Designing a minibinder for a Bacillota zinc ribbon domain-containing protein

An arginine, one residue from the end of the target's chain, places a positive charge beside a stretch of leucines, isoleucines and alanines. This largely helical site belongs to a zinc ribbon domain-containing protein from Bacillota. All structures and binding effects here are computed estimates that only experiments could confirm.

Target sequence: MKNRKCEKCGAPMVEGLPLCPACMKESGAAAEIVEAAEELRDIAQVLSITANTDTNIREAMAGILNIADRLERRK

Starting binder, 81 residues: MSSKKKKKIREKIIRKLFLRLAKVALRLLMILSALEELSEEDIDIVEDVFKNLEKMGDLDEEDREMYEELKKEFEEIKKAA

Modelled complex:
């Protein structure tokens, strides 16, 4: 288990994000959403070049992209 | 480079990219959960990512370890939802 702490409140975290759930809820998680969406788009670009003919992979990618779009459009 | 060798290299690249996808997908679920906006549909969408990884088979030991770690994180997210 990696030693992670919330960058705002110091609460212990497992991994993945710089803030704990409480701090993300307070901030609205805007930076975390942007960073995740950017990484996702990079992955999608490479996958479209590498695996453009695999329907299952394309559908899974599209689903995750829709989640990211929803997060980026939240108010 | 032979056609068979090119295909094997491509498949390895795709598997690693899909593991990266799974990791980003879990970050998105954690964000949704923190915002209290995580739905069963979101979970089902990410479940399909893991099903595709299982179908790819022939994961080397490093990729299998990463897969298992990500699957454990996914199960924890589902419990918290």
């Amino acid at each position: 288990m990696k030693n992670r702490k919330c960058e705002k409140c110091g609460a212990p975290m497992v991994e993945g994000l710089p803030l704990c759930p409480a701090c993300m809820k307070e901030s609205g998680a805007a930076a975390e959403i942007v960073e995740a969406a950017e990484e996702l788009r990079d992955i999608a670009q490479v996958l479209s070049i590498t695996a453009n003919t695999d329907t299952n992979i394309r559908e899974a990618m599209a689903g995750i992209l829709n989640i990211a779009d929803r997060l980026e459009r939240r108010k | 480079m032979s056609s068979k060798k090119k295909k094997k290299i491509r498949e390895k690249i795709i598997r690693k990219l899909f593991l990266r996808l799974a990791k980003v997908a879990l970050r998105l679920l954690m964000i949704l959960s923190a915002l209290e906006e995580l739905s069963e549909e979101d979970i089902d969408i990410v479940e399909d990512v893991f099903k595709n990884l299982e179908k790819m088979g022939d994961l080397d030991e490093e990729d299998r370890e990463m897969y298992e770690e990500l699957k454990k994180e996914f199960e924890e997210i589902k419990k918290a939802a």

The binder meets the site with its first two helices and the loop between them. Each round edits the reference, meaning the best design so far. Edited positions always belong to the binder, and the residues they touch belong to the target.

1. Do F18L, A25H, R27K and D42E leave affinity intact? In helix 1, F18 touches target L47 and I57, A25 touches I64 and R27 touches L17; in helix 2, D42 pairs with R70. Prediction: No, affinity drops sharply. The variant cannot be placed reliably, so contacts offer no explanation, though histidine may crowd the space alanine occupied.

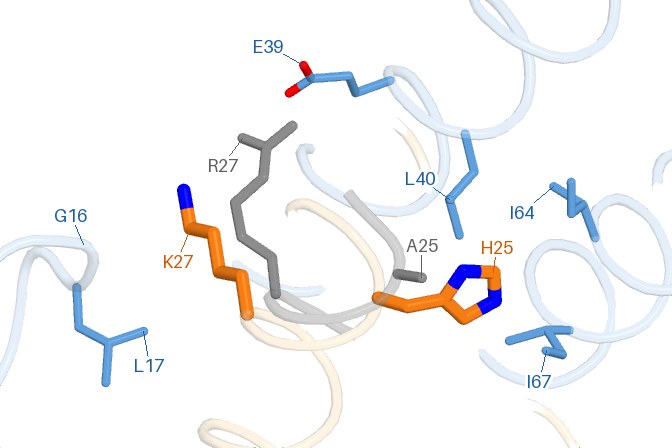
R27K and A25H near target L17, E39 and I64, with old side chains gray, new ones orange and target residues blue. The close-ups each come from a single predicted structure, whose polar contacts are dashed; the discussion ignores those that don't recur across predictions.

2. Would I14M, R20Q, R27M and I31Q strengthen the grip? Along helix 1, I14 meets target T50 and A51, R20 pairs with E39, R27 touches L17, and I31 contacts L17, E32, I33 and L71. Prediction: No, the grip weakens greatly. Q20 loses the salt bridge and Q31 reaches only A29 and L71. A polar amide probably suits this greasy patch poorly.

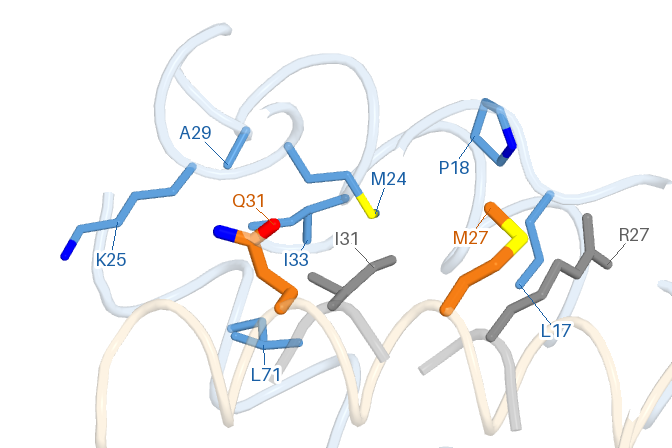
I31Q and R27M beside target L17, A29, I33 and L71.

3. How should the R10H, E37W, D42E variant rank against the reference? R10 grazes target T50, loop residue E37 bonds with R70 and R74, and D42 pairs with R70. Prediction: Far below it. H10 hydrogen-bonds to the T50 backbone and E42 keeps its pairing, but W37 lies against L71 and R74 without a salt bridge. Its bulk may disturb binder I31, which leaves target L17 and L71.

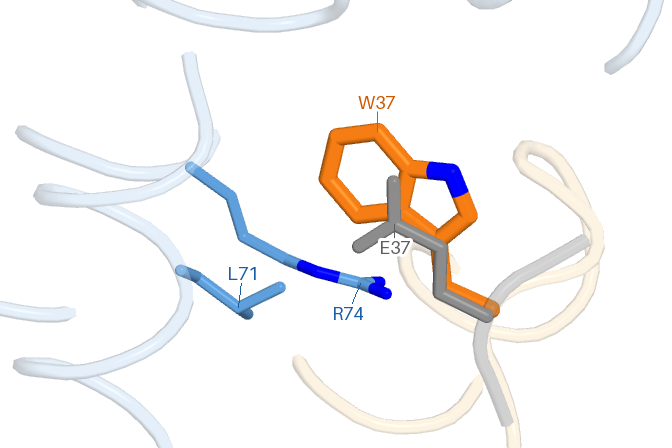
E37W beside target L71 and R74.

4. Would L21F, S33L and D48F help or hurt the interaction? L21, midway along helix 1, touches target M61 and I64; S33 and D48 have no lasting contacts. Prediction: Help, and all three edits enter the reference. F21 adds L40 and I43, F48 on helix 2 reaches N56, E59 and A60, and L33 stays unengaged. Both rings plausibly cover more target surface, but their contributions cannot be separated.

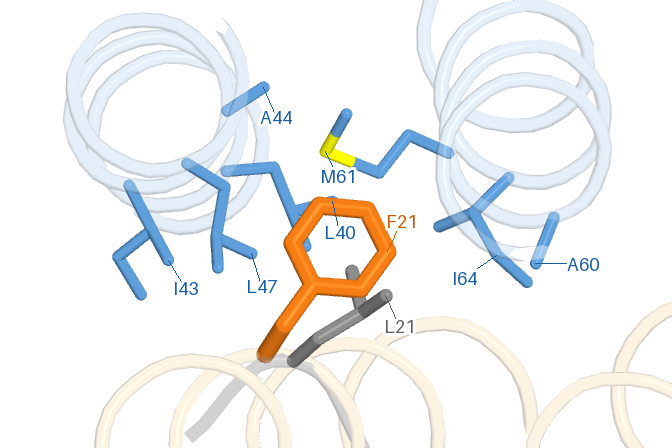
L21F among target L40, I43, M61 and I64.

5. Does affinity survive F18M, R20V and D42K? F18 now rests on target I57 and A60, R20 on I43, and D42 touches I67 while pairing with R70. Prediction: No, affinity falls steeply. No dependable bound arrangement emerges, leaving the cause uncertain. Repulsion between the new lysine and target R70 is one possibility.

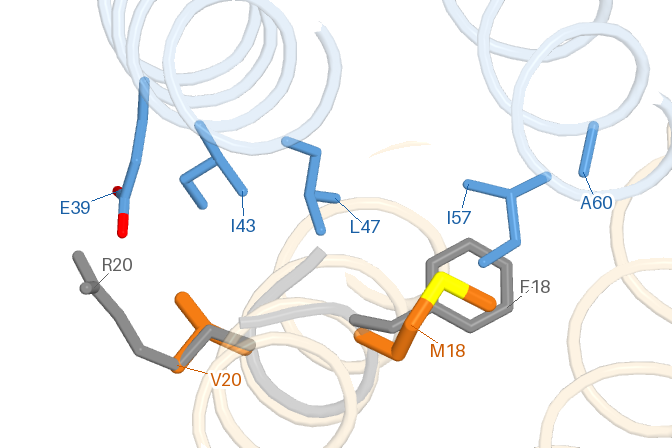
F18M and R20V laid onto the reference pose, near target E39, I43, L47 and I57.

6. Would I14L, F18K, L32M and V46I tighten the binder's hold? I14 touches target T50 and A51, F18 touches I57 and A60, L32 meets L71, and V46 brushes I64. Prediction: No, the hold weakens. M32 adds I67 and I46 settles against I64, but L14 loses A51 and K18 touches only L47. Placing a charge among hydrophobic residues may outweigh the gains.

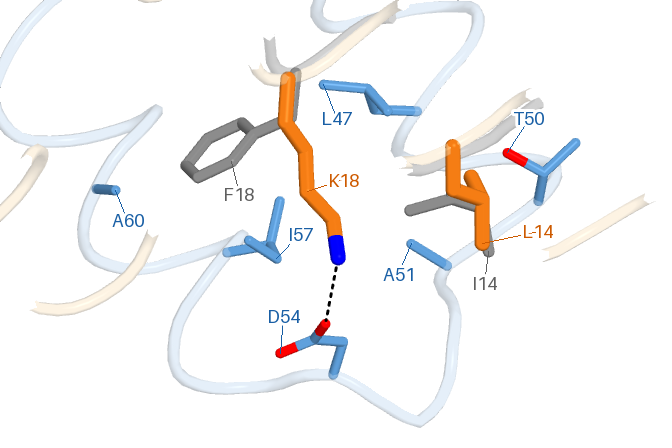
I14L and F18K near target L47, T50, A51 and I57.

7. Where should the R10Q, I14V, E37L, E73D variant rank? R10 and I14 lie against target T50, E37 pairs with R74, and E73 on helix 3 has no regular partner. Prediction: About level with the reference, which is kept. Q10 hydrogen-bonds to target N52, V14 touches L47 and T50, and L37 leans on R74. The loop's salt bridge may be dispensable, or the new contacts may offset its loss.

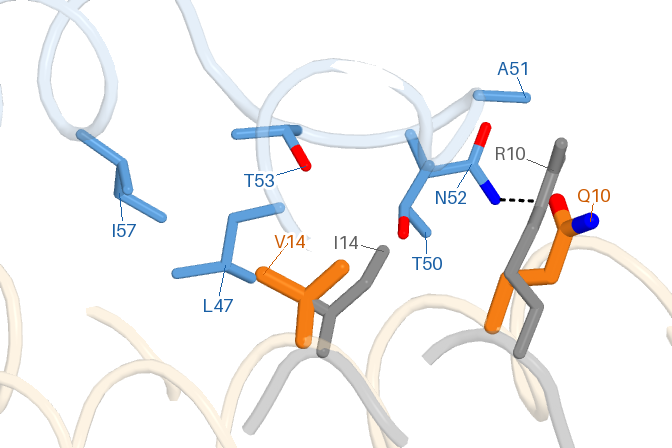
I14V and R10Q near target L47, T50 and N52.

8. Would I14T, L17H, F18M and I45T help or hurt? I14 contacts target T50 and A51, binder L17 contacts V46 and L47, F18 contacts I57 and A60, and I45 on helix 2 covers G63, I64 and I67. Prediction: Help, and all four are carried forward. T14 hydrogen-bonds to T50, H17 adds I43, M18 meets L47 and I57, and T45 keeps the same partners. Binder F21 also gains L47. A matched hydroxyl and closer packing may explain the shared gain.

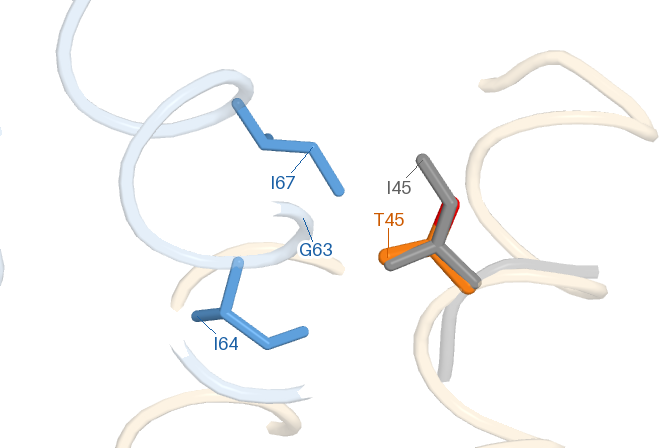
I45T against target G63, I64 and I67.

9. Do K7E, V24T and K51E leave affinity intact? V24 on helix 1 sits against target A36, E39 and L40, while neither lysine has a consistent contact. Prediction: Yes, affinity is essentially intact, and the reference stays. T24, similar in shape to valine, keeps those partners and hydrogen-bonds to E39. That bond may only repay the cost of taking a hydroxyl out of water.

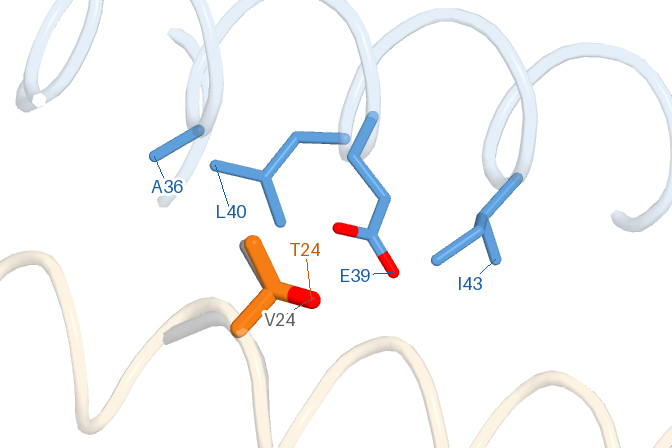
V24T beside target A36, E39 and L40.

10. Would H17I, R20Y and F21I strengthen the grip? H17 touches target I43, V46 and L47, R20 touches I43, and F21 spans L40, I43, L47, M61 and I64. Prediction: No, it weakens. I17 shifts to L47 and I57, and Y20 hydrogen-bonds to E39. I21 gains I57 but gives up L40, L47 and I64, while binder T14 loses its bond to T50. Isoleucine probably fills the ring's space poorly.

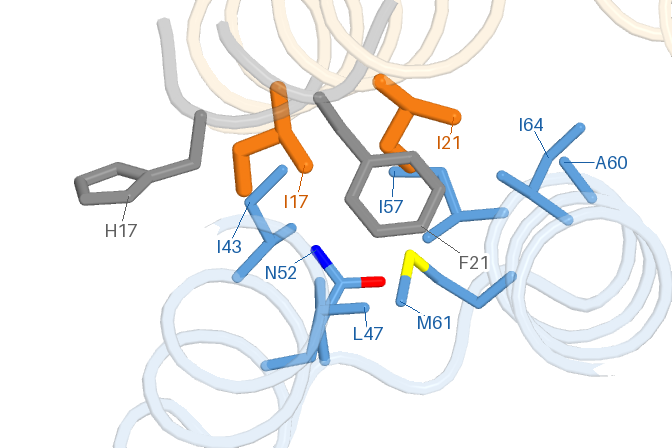
F21I and H17I among target I43, L47, I57, M61 and I64.

11. How should the V24T, L32A, I43L variant rank? V24 meets target A36, E39 and L40, L32 meets L71, and binder I43 has no persistent contact. Prediction: Roughly level, so the edits are not adopted. T24 again bonds to E39 and A32 still reaches L71, suggesting that position 32 needs little bulk.

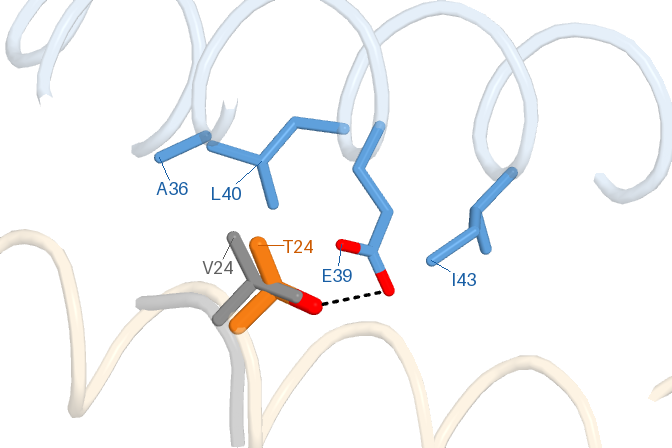
V24T with target A36, E39, L40 and I43.

12. Would R27Y, M30L, L35F and E37P help or hurt? R27 touches target L17 and pairs with E39, M30 skims L17 and M24, L35 ends helix 1 against G28, A29 and R74, and E37 pairs with R74. Prediction: Hurt. Y27, L30 and F35 all make packing contacts, but P37 disengages. Salt bridges from binder positions 27, 36 and 37 disappear, which may cost more than the added packing returns.

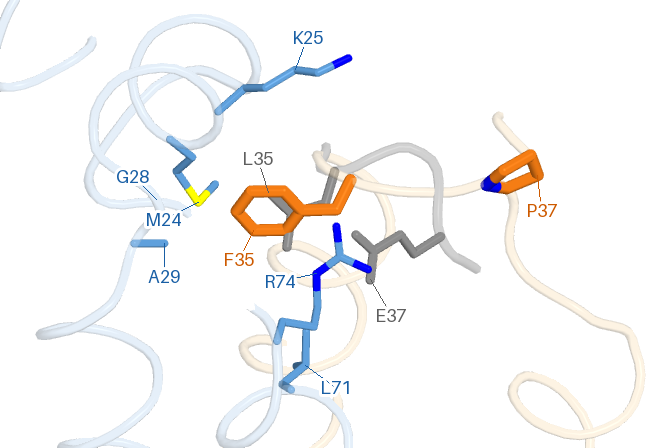
L35F and E37P near target K25, G28, A29 and R74.

13. Is affinity preserved with R10V, L32A, L35P and E37D? R10 touches target T50, L32 touches L71, L35 meets G28, A29 and R74, and E37 pairs with R74. Prediction: No, affinity drops. V10, A32 and D37 keep those partners, whereas P35 loses its hold. Proline is the likeliest cause, since it lacks both leucine's reach and the backbone hydrogen that supports a helix.

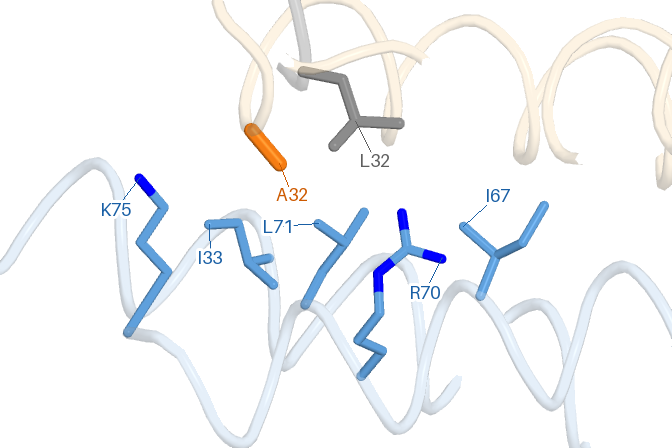
L32A near target I33, I67 and L71.

14. Would L28V, I31R and L35E strengthen binding? Late in helix 1, L28 contacts target L40, I67 and A68, I31 contacts L17, E32 and I33, and L35 contacts G28, A29 and R74. Prediction: No, binding becomes much weaker. V28 only grazes the target, R31 touches A29 and I33, and E35 trades packing for a salt bridge to R74. Shortening one hydrophobic side chain and charging two others probably loosens this whole patch.

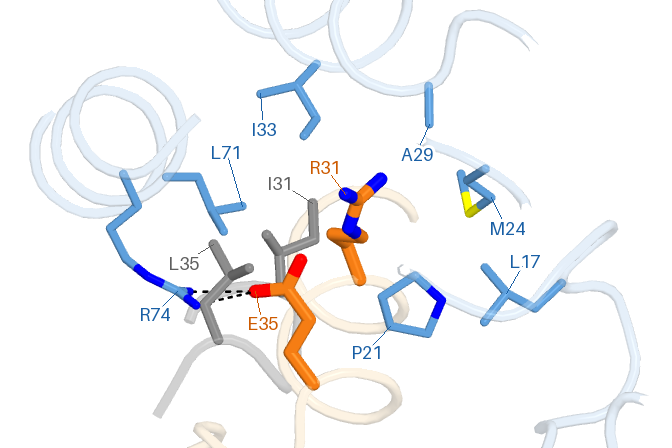
I31R and L35E near target L17, A29, I33 and R74.

15. Where does the F21M, L35F, E37D variant rank? F21 nestles among target L40, I43, L47, M61 and I64, L35 meets G28, A29 and R74, and E37 pairs with R74. Prediction: Below the reference. M21 exchanges L40 for A60, F35 adds K25 and L71, and D37 switches to R70. These ample contacts do not explain the decline, though flexible methionine may anchor less well than a ring.

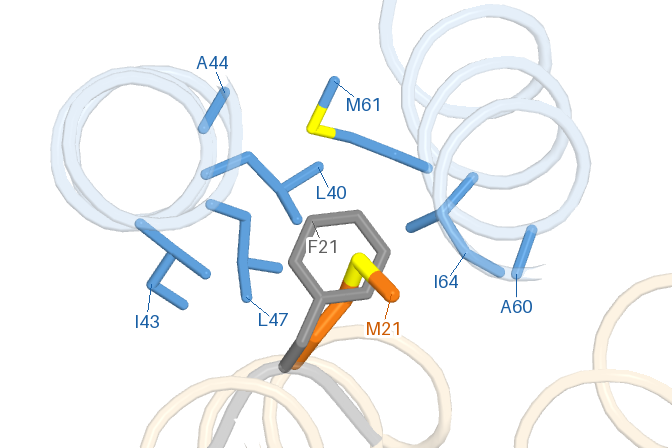
F21M among target L40, L47, A60, M61 and I64.

16. Would L32Y, F48W and V49M help or hurt? L32 touches target L71; on helix 2, F48 covers N56, E59 and A60, and V49 touches I64. Prediction: Hurt, by a wide margin. Y32 hydrogen-bonds to the backbone of I67 and L71, W48 keeps the same partners, and M49 adds A60. Binder R27, L28 and L35 each lose a partner, so the combined bulk may push helix 1 out of place.

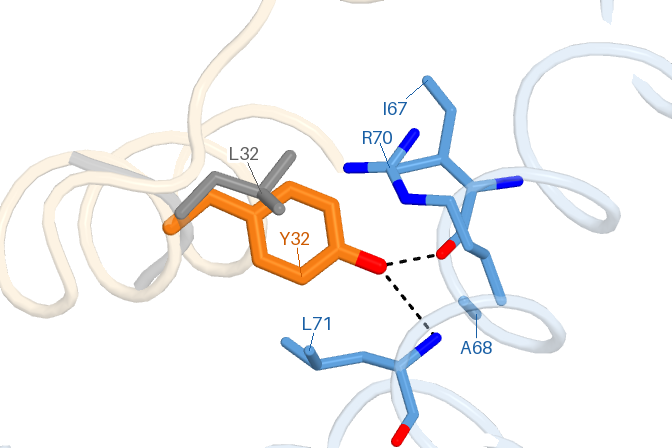
L32Y beside target I67, R70 and L71.

17. Do R27L, L35E, V46T and V49L leave affinity intact? R27 meets target L17 and E39, L35 meets G28, A29 and R74, V46 brushes I64, and V49 rests on it. Prediction: No, affinity falls. T46 changes little and L49 adds A60, but L27 cannot pair with E39, and E35 abandons its packing to pair with K75. Both losses plausibly contribute.

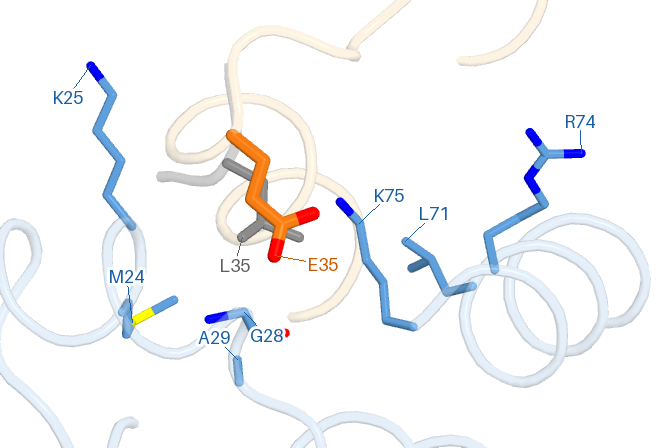
L35E near target G28, A29, R74 and K75.

The best design overall comes from round 8 and is predicted to bind better than the start. It carries L21F, S33L and D48F together with I14T, L17H, F18M and I45T.

Final sequence: MSSKKKKKIREKITRKHMLRFAKVALRLLMILLALEELSEEDIDTVEFVFKNLEKMGDLDEEDREMYEELKKEFEEIKKAA

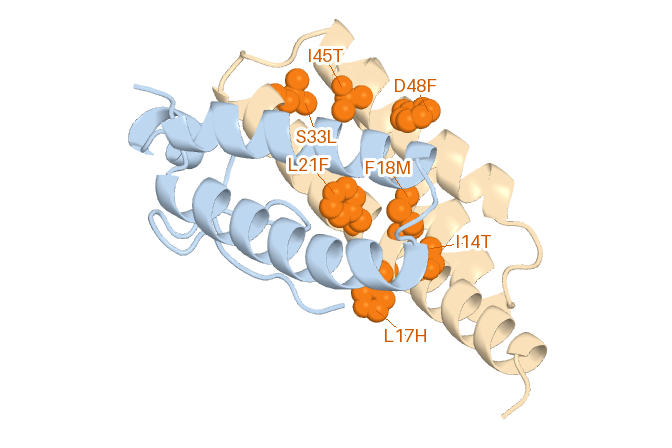
The final complex, with the target pale blue, the binder pale orange and side chains that differ from the start as orange spheres.

Because edits come in groups, the preferences of single positions are inferences. The predictions favor a hydrophobic ridge along binder helix 1: phenylalanine at 21, methionine at 18, and aliphatic L28, I31 and L35. Beside it, T14 offers a hydroxyl to target T50, and H17 lies on target I43, V46 and L47. On helix 2 they favor F48, with compact T45 and V49 against target I64. Binder positions 24 and 32 appear to tolerate threonine and alanine, respectively.

Around the rim, the predictions favor complementary charges, with binder R27, E36 and D42 facing target E39, K25 and R70; the pairing of binder E37 with target R74 seems more negotiable. They disfavor losing the ring at 21, shortening 28, placing charge at 18, 31 or 35, putting glutamine at 31 or proline at 35, replacing D42, and enlarging 32, 48 and 49 together.